Engineer: The surface this minibinder covers on endoribonuclease YbeY, from Gammaproteobacteria, spans several strands, a hydrophobic loop and a histidine-rich site.

The target sequence is: MSKVTVDLQMAFDGTGVPSKTLFEAWAEAAWQGENPTEVTIRIVDNDESRELNHQYRGKDKPTNVLSFPFEAPAGITVPLAGDLVICAPVVEQEAREQNKDAVAHWAHMVVHGMLHLQGYDHIEVNEAEVMEALEIRLLAQLGFANPYEAEETEPDS

The starting binder is: RRLRDLVLEVRRPPPLRAAAYVEFRAPGVVVFFVPLEGGFRLYTVSREDLERGEAEPEVFELTEEEALAEADELDERAEREGAEIGRVVARARN

In silico complex, binder last:
């Protein structure tokens, strides 16, 4: 019985994007709530990622994932976690550059974004430690390695 | 500012539900207009449910025309009873 409904929007022409079933499994794994919810996952190219990142964060460049939490007024519970906008070219480029399995990197982006929708953040050090620890646990449950471990080619000090 | 105008404004962006939606809040009712492809989903919460502190909204899926008609009715309600009407823009995270 799935607790997370994914509205998958394909706005990217290329190949290599995981199946809807995988997005559903990853979003389900990352959802910490007890009640059903819904998430939009929009897959975009560099141009749309740049536009949205500039519009909402003031950064004129594409980025791997943008999270838009739904913020209902106090006292109201809406079963809508929010939106994730994932830039396929950036995710694929990062996987290549970091020598990561592409599917593992996609899963990390979904888990990361889902935690943001639930209020986790990484602005302060203690927040980052909490969020990263949770990401590592959730990805391990999905069968993926710790995404924060250094590659064999870790830059020397 | 009118609810109808805000509903028209949000119907054109990529159909992101949380990035921009419209809230109507009046005595006795709160309504959210959440854009979808080809229409809107409305989440409606009664005053009675709000007073309990944990409200689960009633949900309606409307065409664009139906959503605008509802917005017109709510604008008339706002003229009679007052209302807070606004576009709610989520804070994006990376």
């Amino acid at each position: 019985m799935s607790k997370v409904t994914v509205d998958l929007q394909m706005a990217f022409d290329g190949t290599g994007v995981p199946s809807k079933t995988l997005f559903e499994a990853w979003a389900e794994a990352a959802w910490q709530g007890e009640n059903p919810t819904e998430v939009t996952i929009r897959i975009v190219d560099n141009d749309e990622s740049r536009e949205l990142n500039h519009q909402y964060r003031g950064k004129d460049k594409p980025t791997n994932v943008l999270s838009f939490p739904f913020e209902a007024p106090a006292g109201i519970t809406v079963p809508l976690a929010g939106d994730l906008v994932i830039c396929a070219p950036v995710v694929e480029q990062e996987a290549r550059e970091q020598n990561k399995d592409a599917v593992a990197h996609w899963a990390h982006m979904v888990v990361h974004g889902m935690l943001h929708l639930q209020g986790y953040d990484h602005i302060e050090v203690n927040e980052a430690e909490v969020m990263e620890a949770l990401e590592i646990r959730l990805l391990a449950q999905l069968g993926f390695a710790n995404p924060y471990e250094a590659e064999e080619t870790e830059p020397d000090s | 500012r009118r609810l109808r105008d805000l509903v028209l404004e949000v119907r054109r962006p990529p159909p992101l539900r949380a990035a921009a939606y419209v809230e109507f809040r009046a005595p006795g009712v709160v309504v959210f207009f959440v854009p979808l492809e080809g229409g809107f989903r409305l989440y409606t919460v009664s005053r009675e449910d709000l007073e309990r502190g944990e409200a689960e909204p009633e949900v309606f899926e409307l065409t664009e025309e139906e959503a605008l008609a509802e917005a017109d009715e709510l604008d008339e309600r706002a003229e009679r009873e007052g209302a807070e009407i606004g576009r709610v823009v989520a804070r994006a995270r990376n």

How do they meet?

Analyst: All structures and changes in binding here come from computation, not experiment. Binder residues Pro14 to Ala19 cross the target's strands, binder Phe32 rests against the hydrophobic loop, and the binder's tail reaches the histidines.

Engineer: What does the trial of A92Q in that tail show?

Analyst: Predicted binding is weaker. Glutamine keeps alanine's contacts with target Arg57 and Phe68 and adds Tyr56 and Leu66, but binder Arg93 loses its salt bridge to target Asp121. The larger side chain may displace the tail.

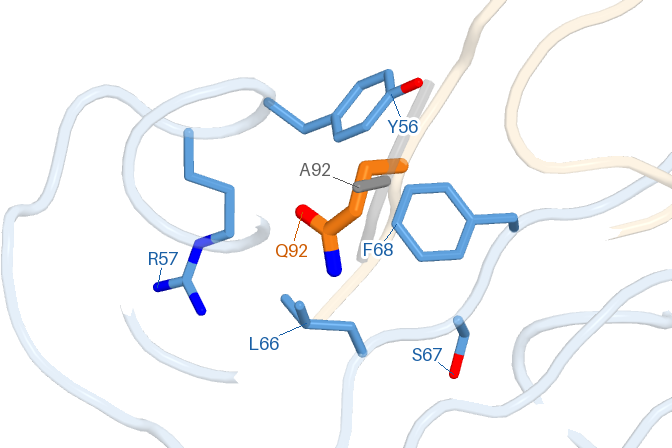
A92Q beside target Tyr56, Arg57 and Phe68, with the old side chain gray, the new one orange and target residues blue. The close-ups each come from a single predicted structure, whose polar contacts are dashed; only those that persist from model to model count as bonds in the text.

Engineer: And E56H/N94Y?

Analyst: The calculation strongly disfavors it. Binder Glu56 only grazes target Thr77, whereas the terminal Asn94 hydrogen-bonds to target Thr63, Asn64, Val65 and, through its backbone, the histidines. Tyrosine may not fit there, but the variant cannot be placed reliably and neither replacement is isolated.

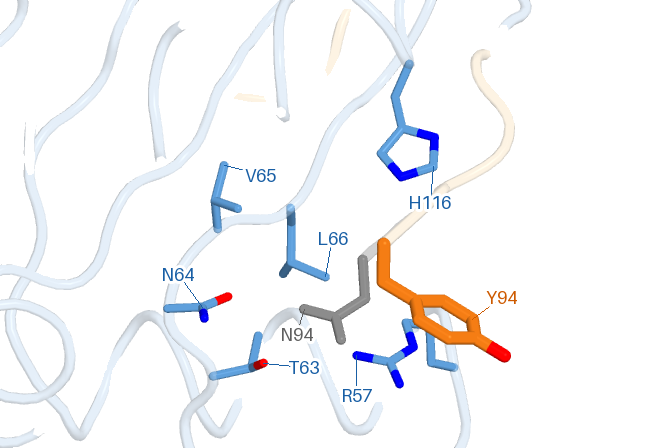
N94Y with target Arg57, Thr63, Asn64 and His116.

Engineer: What about L42S/T63D?

Analyst: Predicted binding is stronger, and this becomes the working design. Neither position, in a binder strand and loop respectively, steadily touches the target before or after. The pose shifts, giving binder Arg17 a salt bridge to target Asp83 while binder Leu16 loses some packing, so the benefit is probably indirect.

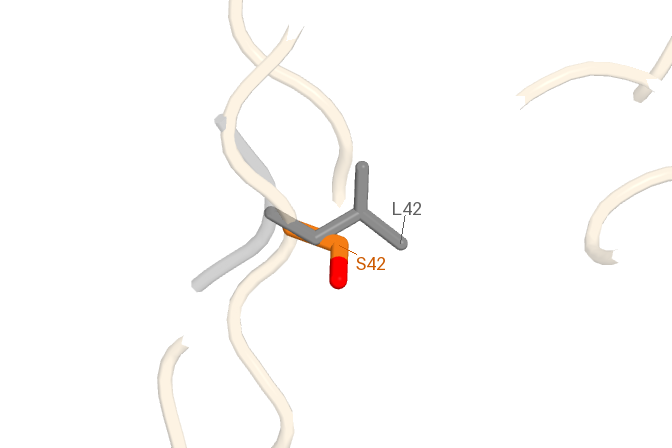
L42S, with no target residue near enough to draw.

Engineer: How does R1M/F32L fare?

Analyst: It is disfavored by the calculation. Binder position 1 has no lasting contact either way. On the binder's second strand, leucine retains target Phe70 and Pro73 but loses Ile76, perhaps because it lacks the ring's reach.

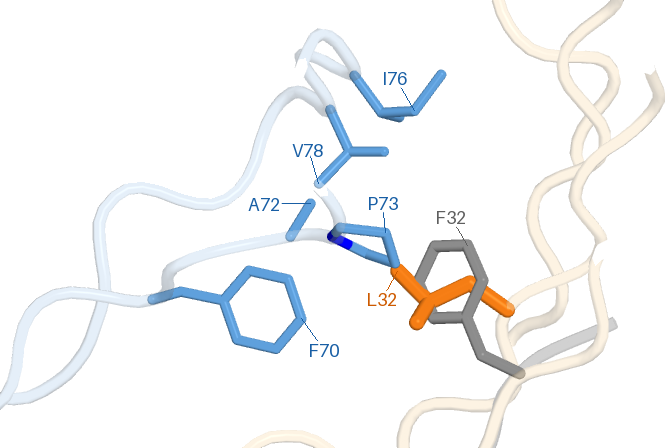
F32L facing target Phe70, Pro73 and Ile76.

Engineer: What happens with A90M/R93E?

Analyst: Predicted binding weakens. Methionine trades target Pro69 and Glu71 for Tyr56 and Phe68. Glutamate keeps the backbone hydrogen bond to target Ser67, but puts a negative charge beside target Asp121, where arginine forms a salt bridge. Repulsion plausibly contributes.

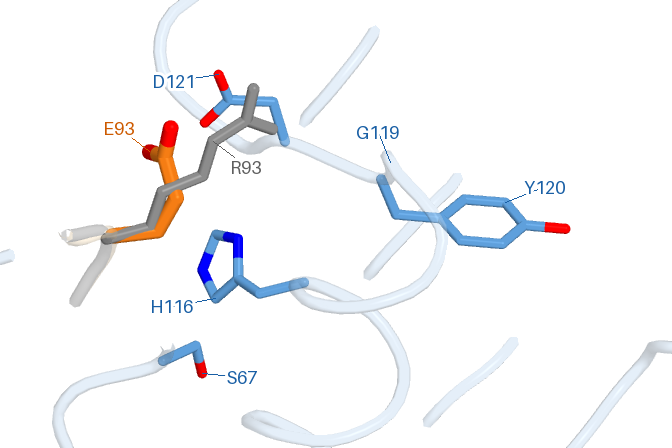
R93E near target Ser67, His116 and Asp121.

Engineer: And F32Y/V88G?

Analyst: The calculation disfavors the pair. Tyrosine holds target Pro73 and Ile76 but loses Phe70, and glycine removes valine's contact with target Glu71. Either a hydroxyl in a hydrophobic patch or a looser tail could be responsible.

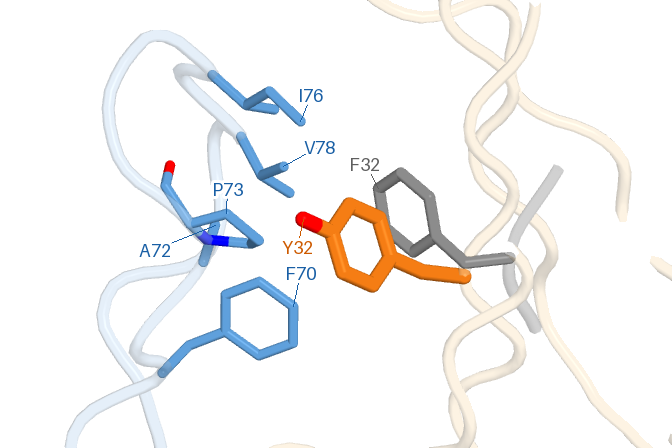
F32Y beside target Phe70, Pro73 and Ile76.

Engineer: What does R41Y/N94H do?

Analyst: Predicted binding is far weaker. In the working design, strand residue Arg41 pairs with target Glu38, and binder Asn94 supplies the terminal hydrogen bonds. Both may be disrupted, but no dependable pose emerges to show it.

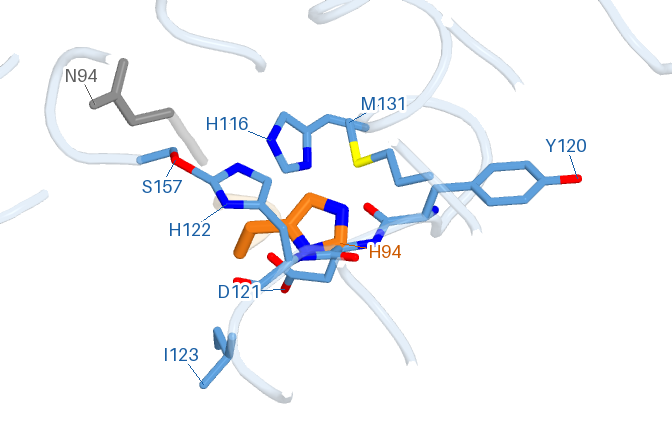
N94H, laid onto the earlier design's pose, near target His116, Asp121 and His122.

Engineer: How about P14F/R93K?

Analyst: It gives weaker predicted binding. Phenylalanine loses the loop proline's packing against target Arg42 and Leu52. Lysine retains target Ser67 and His116 and adds Pro69, yet misses the salt bridge to target Asp121, so positive charge alone does not secure that pairing.

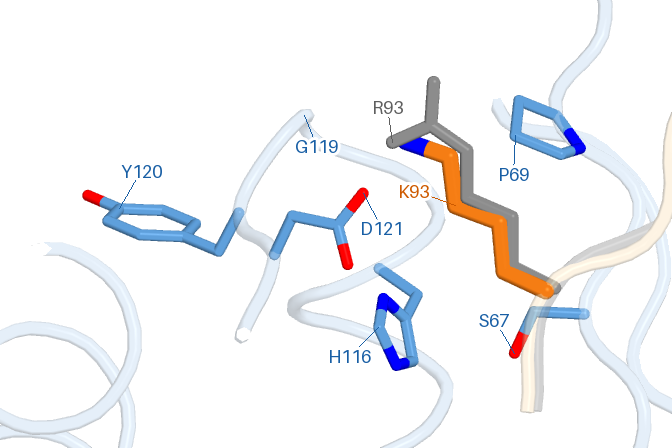
R93K among target Ser67, Pro69, His116 and Asp121.

Engineer: What comes of R25Y?

Analyst: The calculation favors it, so it joins the working design. On the binder's first strand, arginine has no steady contact, and tyrosine only brushes target Pro73. The pose shifts, bringing binder Leu16 against target Leu52 and Val85 while some other contacts lapse. That repacking may matter more than the tyrosine's own contact.

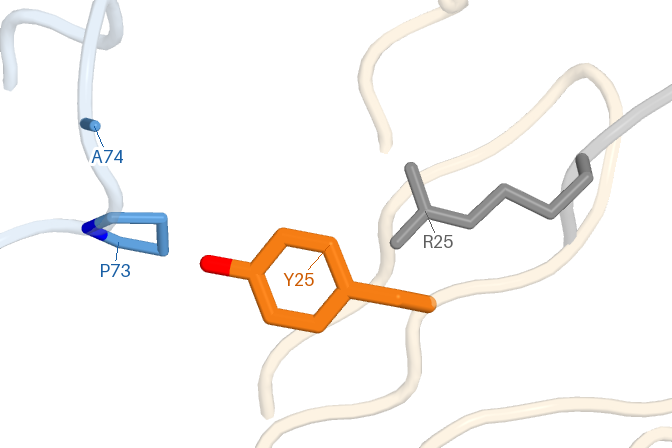
R25Y near target Pro73 and Ala74, with the old binder laid onto the new pose.

Engineer: And F32L by itself?

Analyst: Predicted binding is much weaker. Phenylalanine now spans target Phe70, Pro73, Ile76 and Val78, while leucine reaches only Phe70 and Pro73. This trial isolates the replacement and suggests that the patch needs a broad, flat ring.

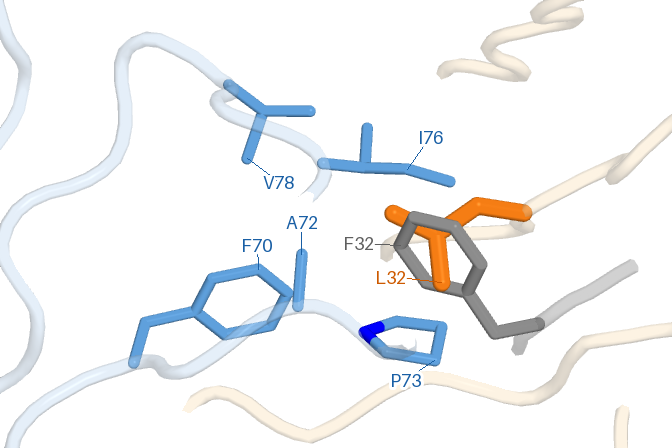
F32L with target Phe70, Pro73, Ile76 and Val78.

Engineer: What about Y21Q/R77L?

Analyst: This pair is disfavored by the calculation. At binder loop position 21, glutamine, like tyrosine, lies against target Phe70 and hydrogen-bonds to the backbone of target Glu71. Binder helix position 77 has no steady contact either way, so the local contacts do not explain the result.

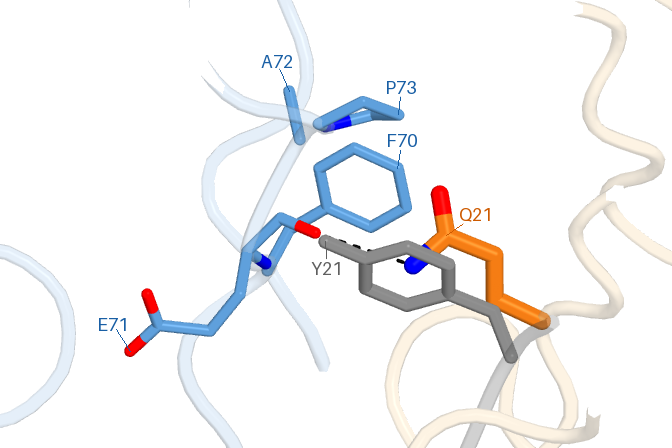
Y21Q beside target Phe70 and Glu71.

Engineer: How does V30W/F32L compare?

Analyst: Predicted binding falls sharply. On the binder's second strand, valine skims target Ile76, whereas tryptophan covers target Pro73, Ala74 and Ile76. Leucine, however, keeps only target Pro73. Bulk nearby apparently cannot substitute for binder Phe32.

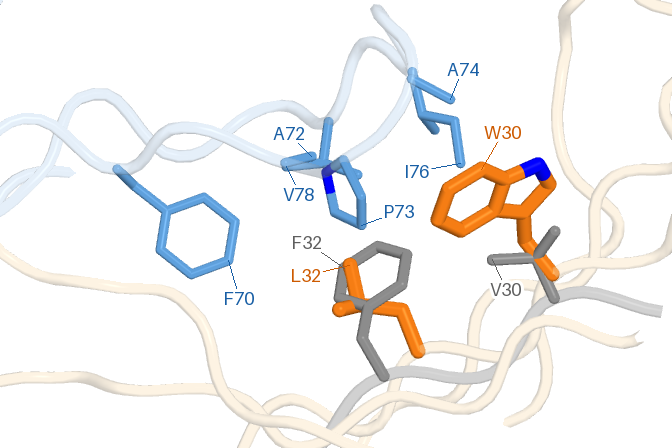
V30W/F32L facing target Phe70, Pro73, Ala74 and Ile76.

Engineer: And P14L/A90F?

Analyst: The calculation heavily disfavors it. Proline sits against target Arg42 and alanine against target Phe68, but their replacements hardly touch the target. Binder Ala19 also loses target Tyr56 and Phe68. These loop sites may suit compact residues, though the effects cannot be separated.

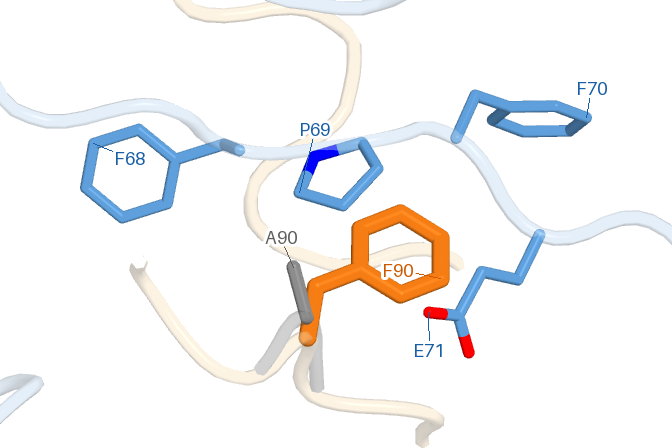
A90F near target Phe68, Pro69 and Phe70.

Engineer: What does R41M/R93Y give?

Analyst: Far weaker predicted binding. Methionine loses the salt bridge to target Glu38, and tyrosine loses the one to target Asp121 despite keeping the backbone bond to target Ser67. Removing both charge pairs is a likely cause.

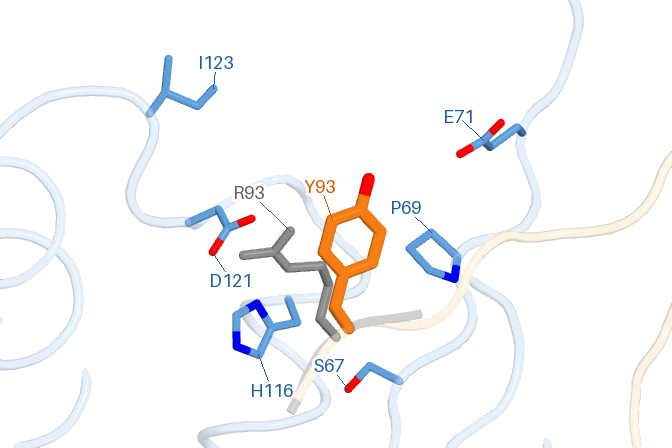
R93Y with target Ser67, Pro69, His116 and Asp121.

Engineer: How about P13E/Y21Q?

Analyst: Predicted binding is far stronger, and both replacements enter the working design. Binder loop position 13 makes no steady contact as either residue, and glutamine again preserves tyrosine's contacts with target Phe70 and Glu71. Elsewhere, binder Arg17 gains packing against target Asp7. Since Y21Q is disfavored alongside R77L, its partner seems to matter, but the contacts do not show why.

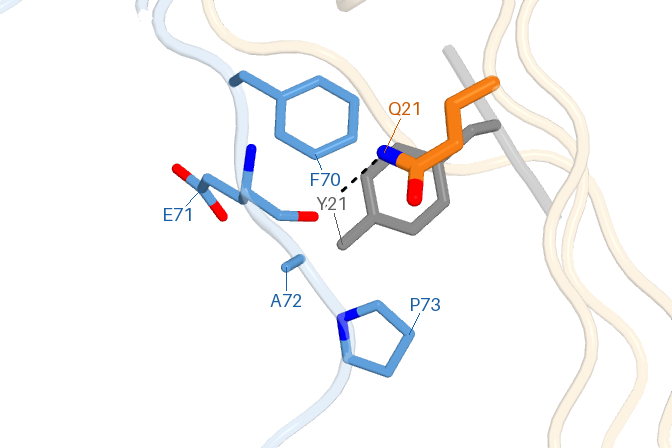
Y21Q next to target Phe70, Glu71 and Pro73.

Engineer: And R91F/R93Q?

Analyst: Predicted binding is essentially unchanged, so the working design stays. Binder position 91 only skims target Ser67 to Pro69 either way. Glutamine swaps the salt bridge to target Asp121 for a hydrogen bond, which may be an adequate substitute.

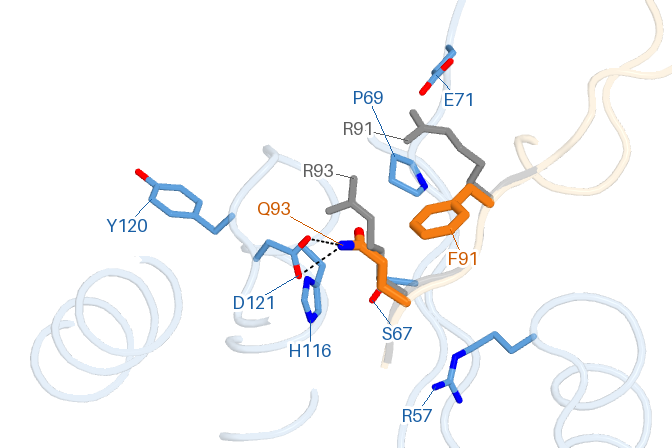
R91F/R93Q near target Ser67, Pro69, His116 and Asp121.

Engineer: What happens with E23Q/Y25V?

Analyst: The calculation rates it about the same, and it is not carried forward. On the binder's first strand, glutamine turns glutamate's glancing contacts into a hydrogen bond to the backbone of target Glu71 and packing against target Pro73. Valine loses tyrosine's contact with that proline, so gain and loss may cancel.

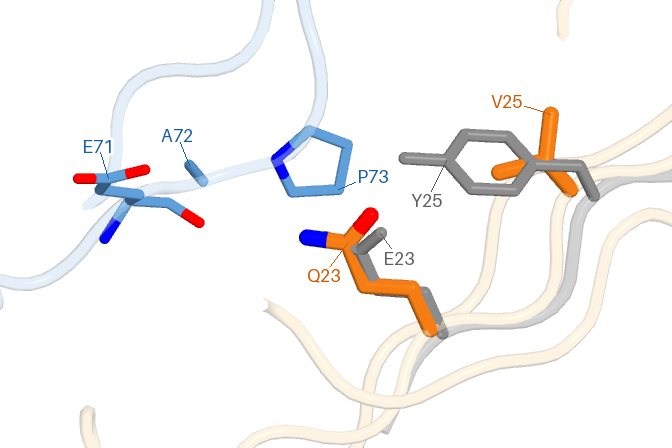
E23Q/Y25V beside target Glu71, Ala72 and Pro73.

Engineer: Where does that leave the binder?

Analyst: The best design overall carries P13E/Y21Q/R25Y/L42S/T63D, with a confidently modelled interface and far stronger predicted binding than the start.

Its sequence is: RRLRDLVLEVRREPPLRAAAQVEFYAPGVVVFFVPLEGGFRSYTVSREDLERGEAEPEVFELDEEEALAEADELDERAEREGAEIGRVVARARN

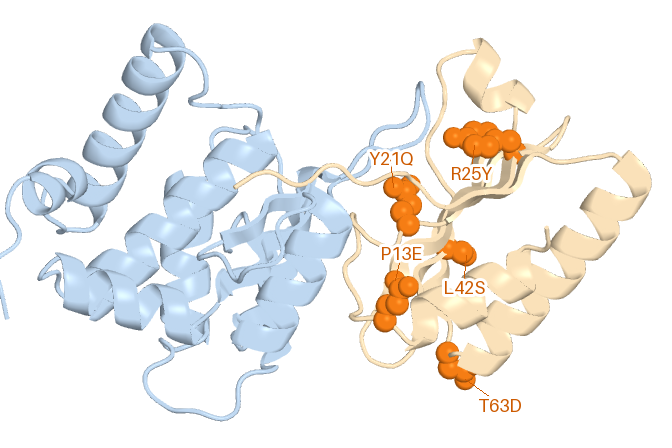
The whole final complex, with the target pale blue, the binder pale orange and side chains that differ from the start as orange spheres.

Engineer: What does this target want from a binder?

Analyst: The predictions favor phenylalanine at binder position 32, spread across target Phe70, Pro73, Ile76 and Val78. Binder Leu16 adds hydrophobic packing, binder Arg17 to Ala19 offer backbone hydrogen bonds to target Asp83, and binder Arg17 and Arg41 meet the acidic patch of target Asp7 and Glu38.

Paired replacements suggest, less firmly, keeping binder Pro14 and Ala90 compact, Asn94 at the terminus, and arginine or glutamine at position 93 to engage target Asp121. The calculation disfavors leucine at binder position 32 and glutamine in place of the small Ala92, as well as variants with an acid at 93 or a ring at 94. The favored designs keep the central side chains and differ mostly at positions with little direct contact.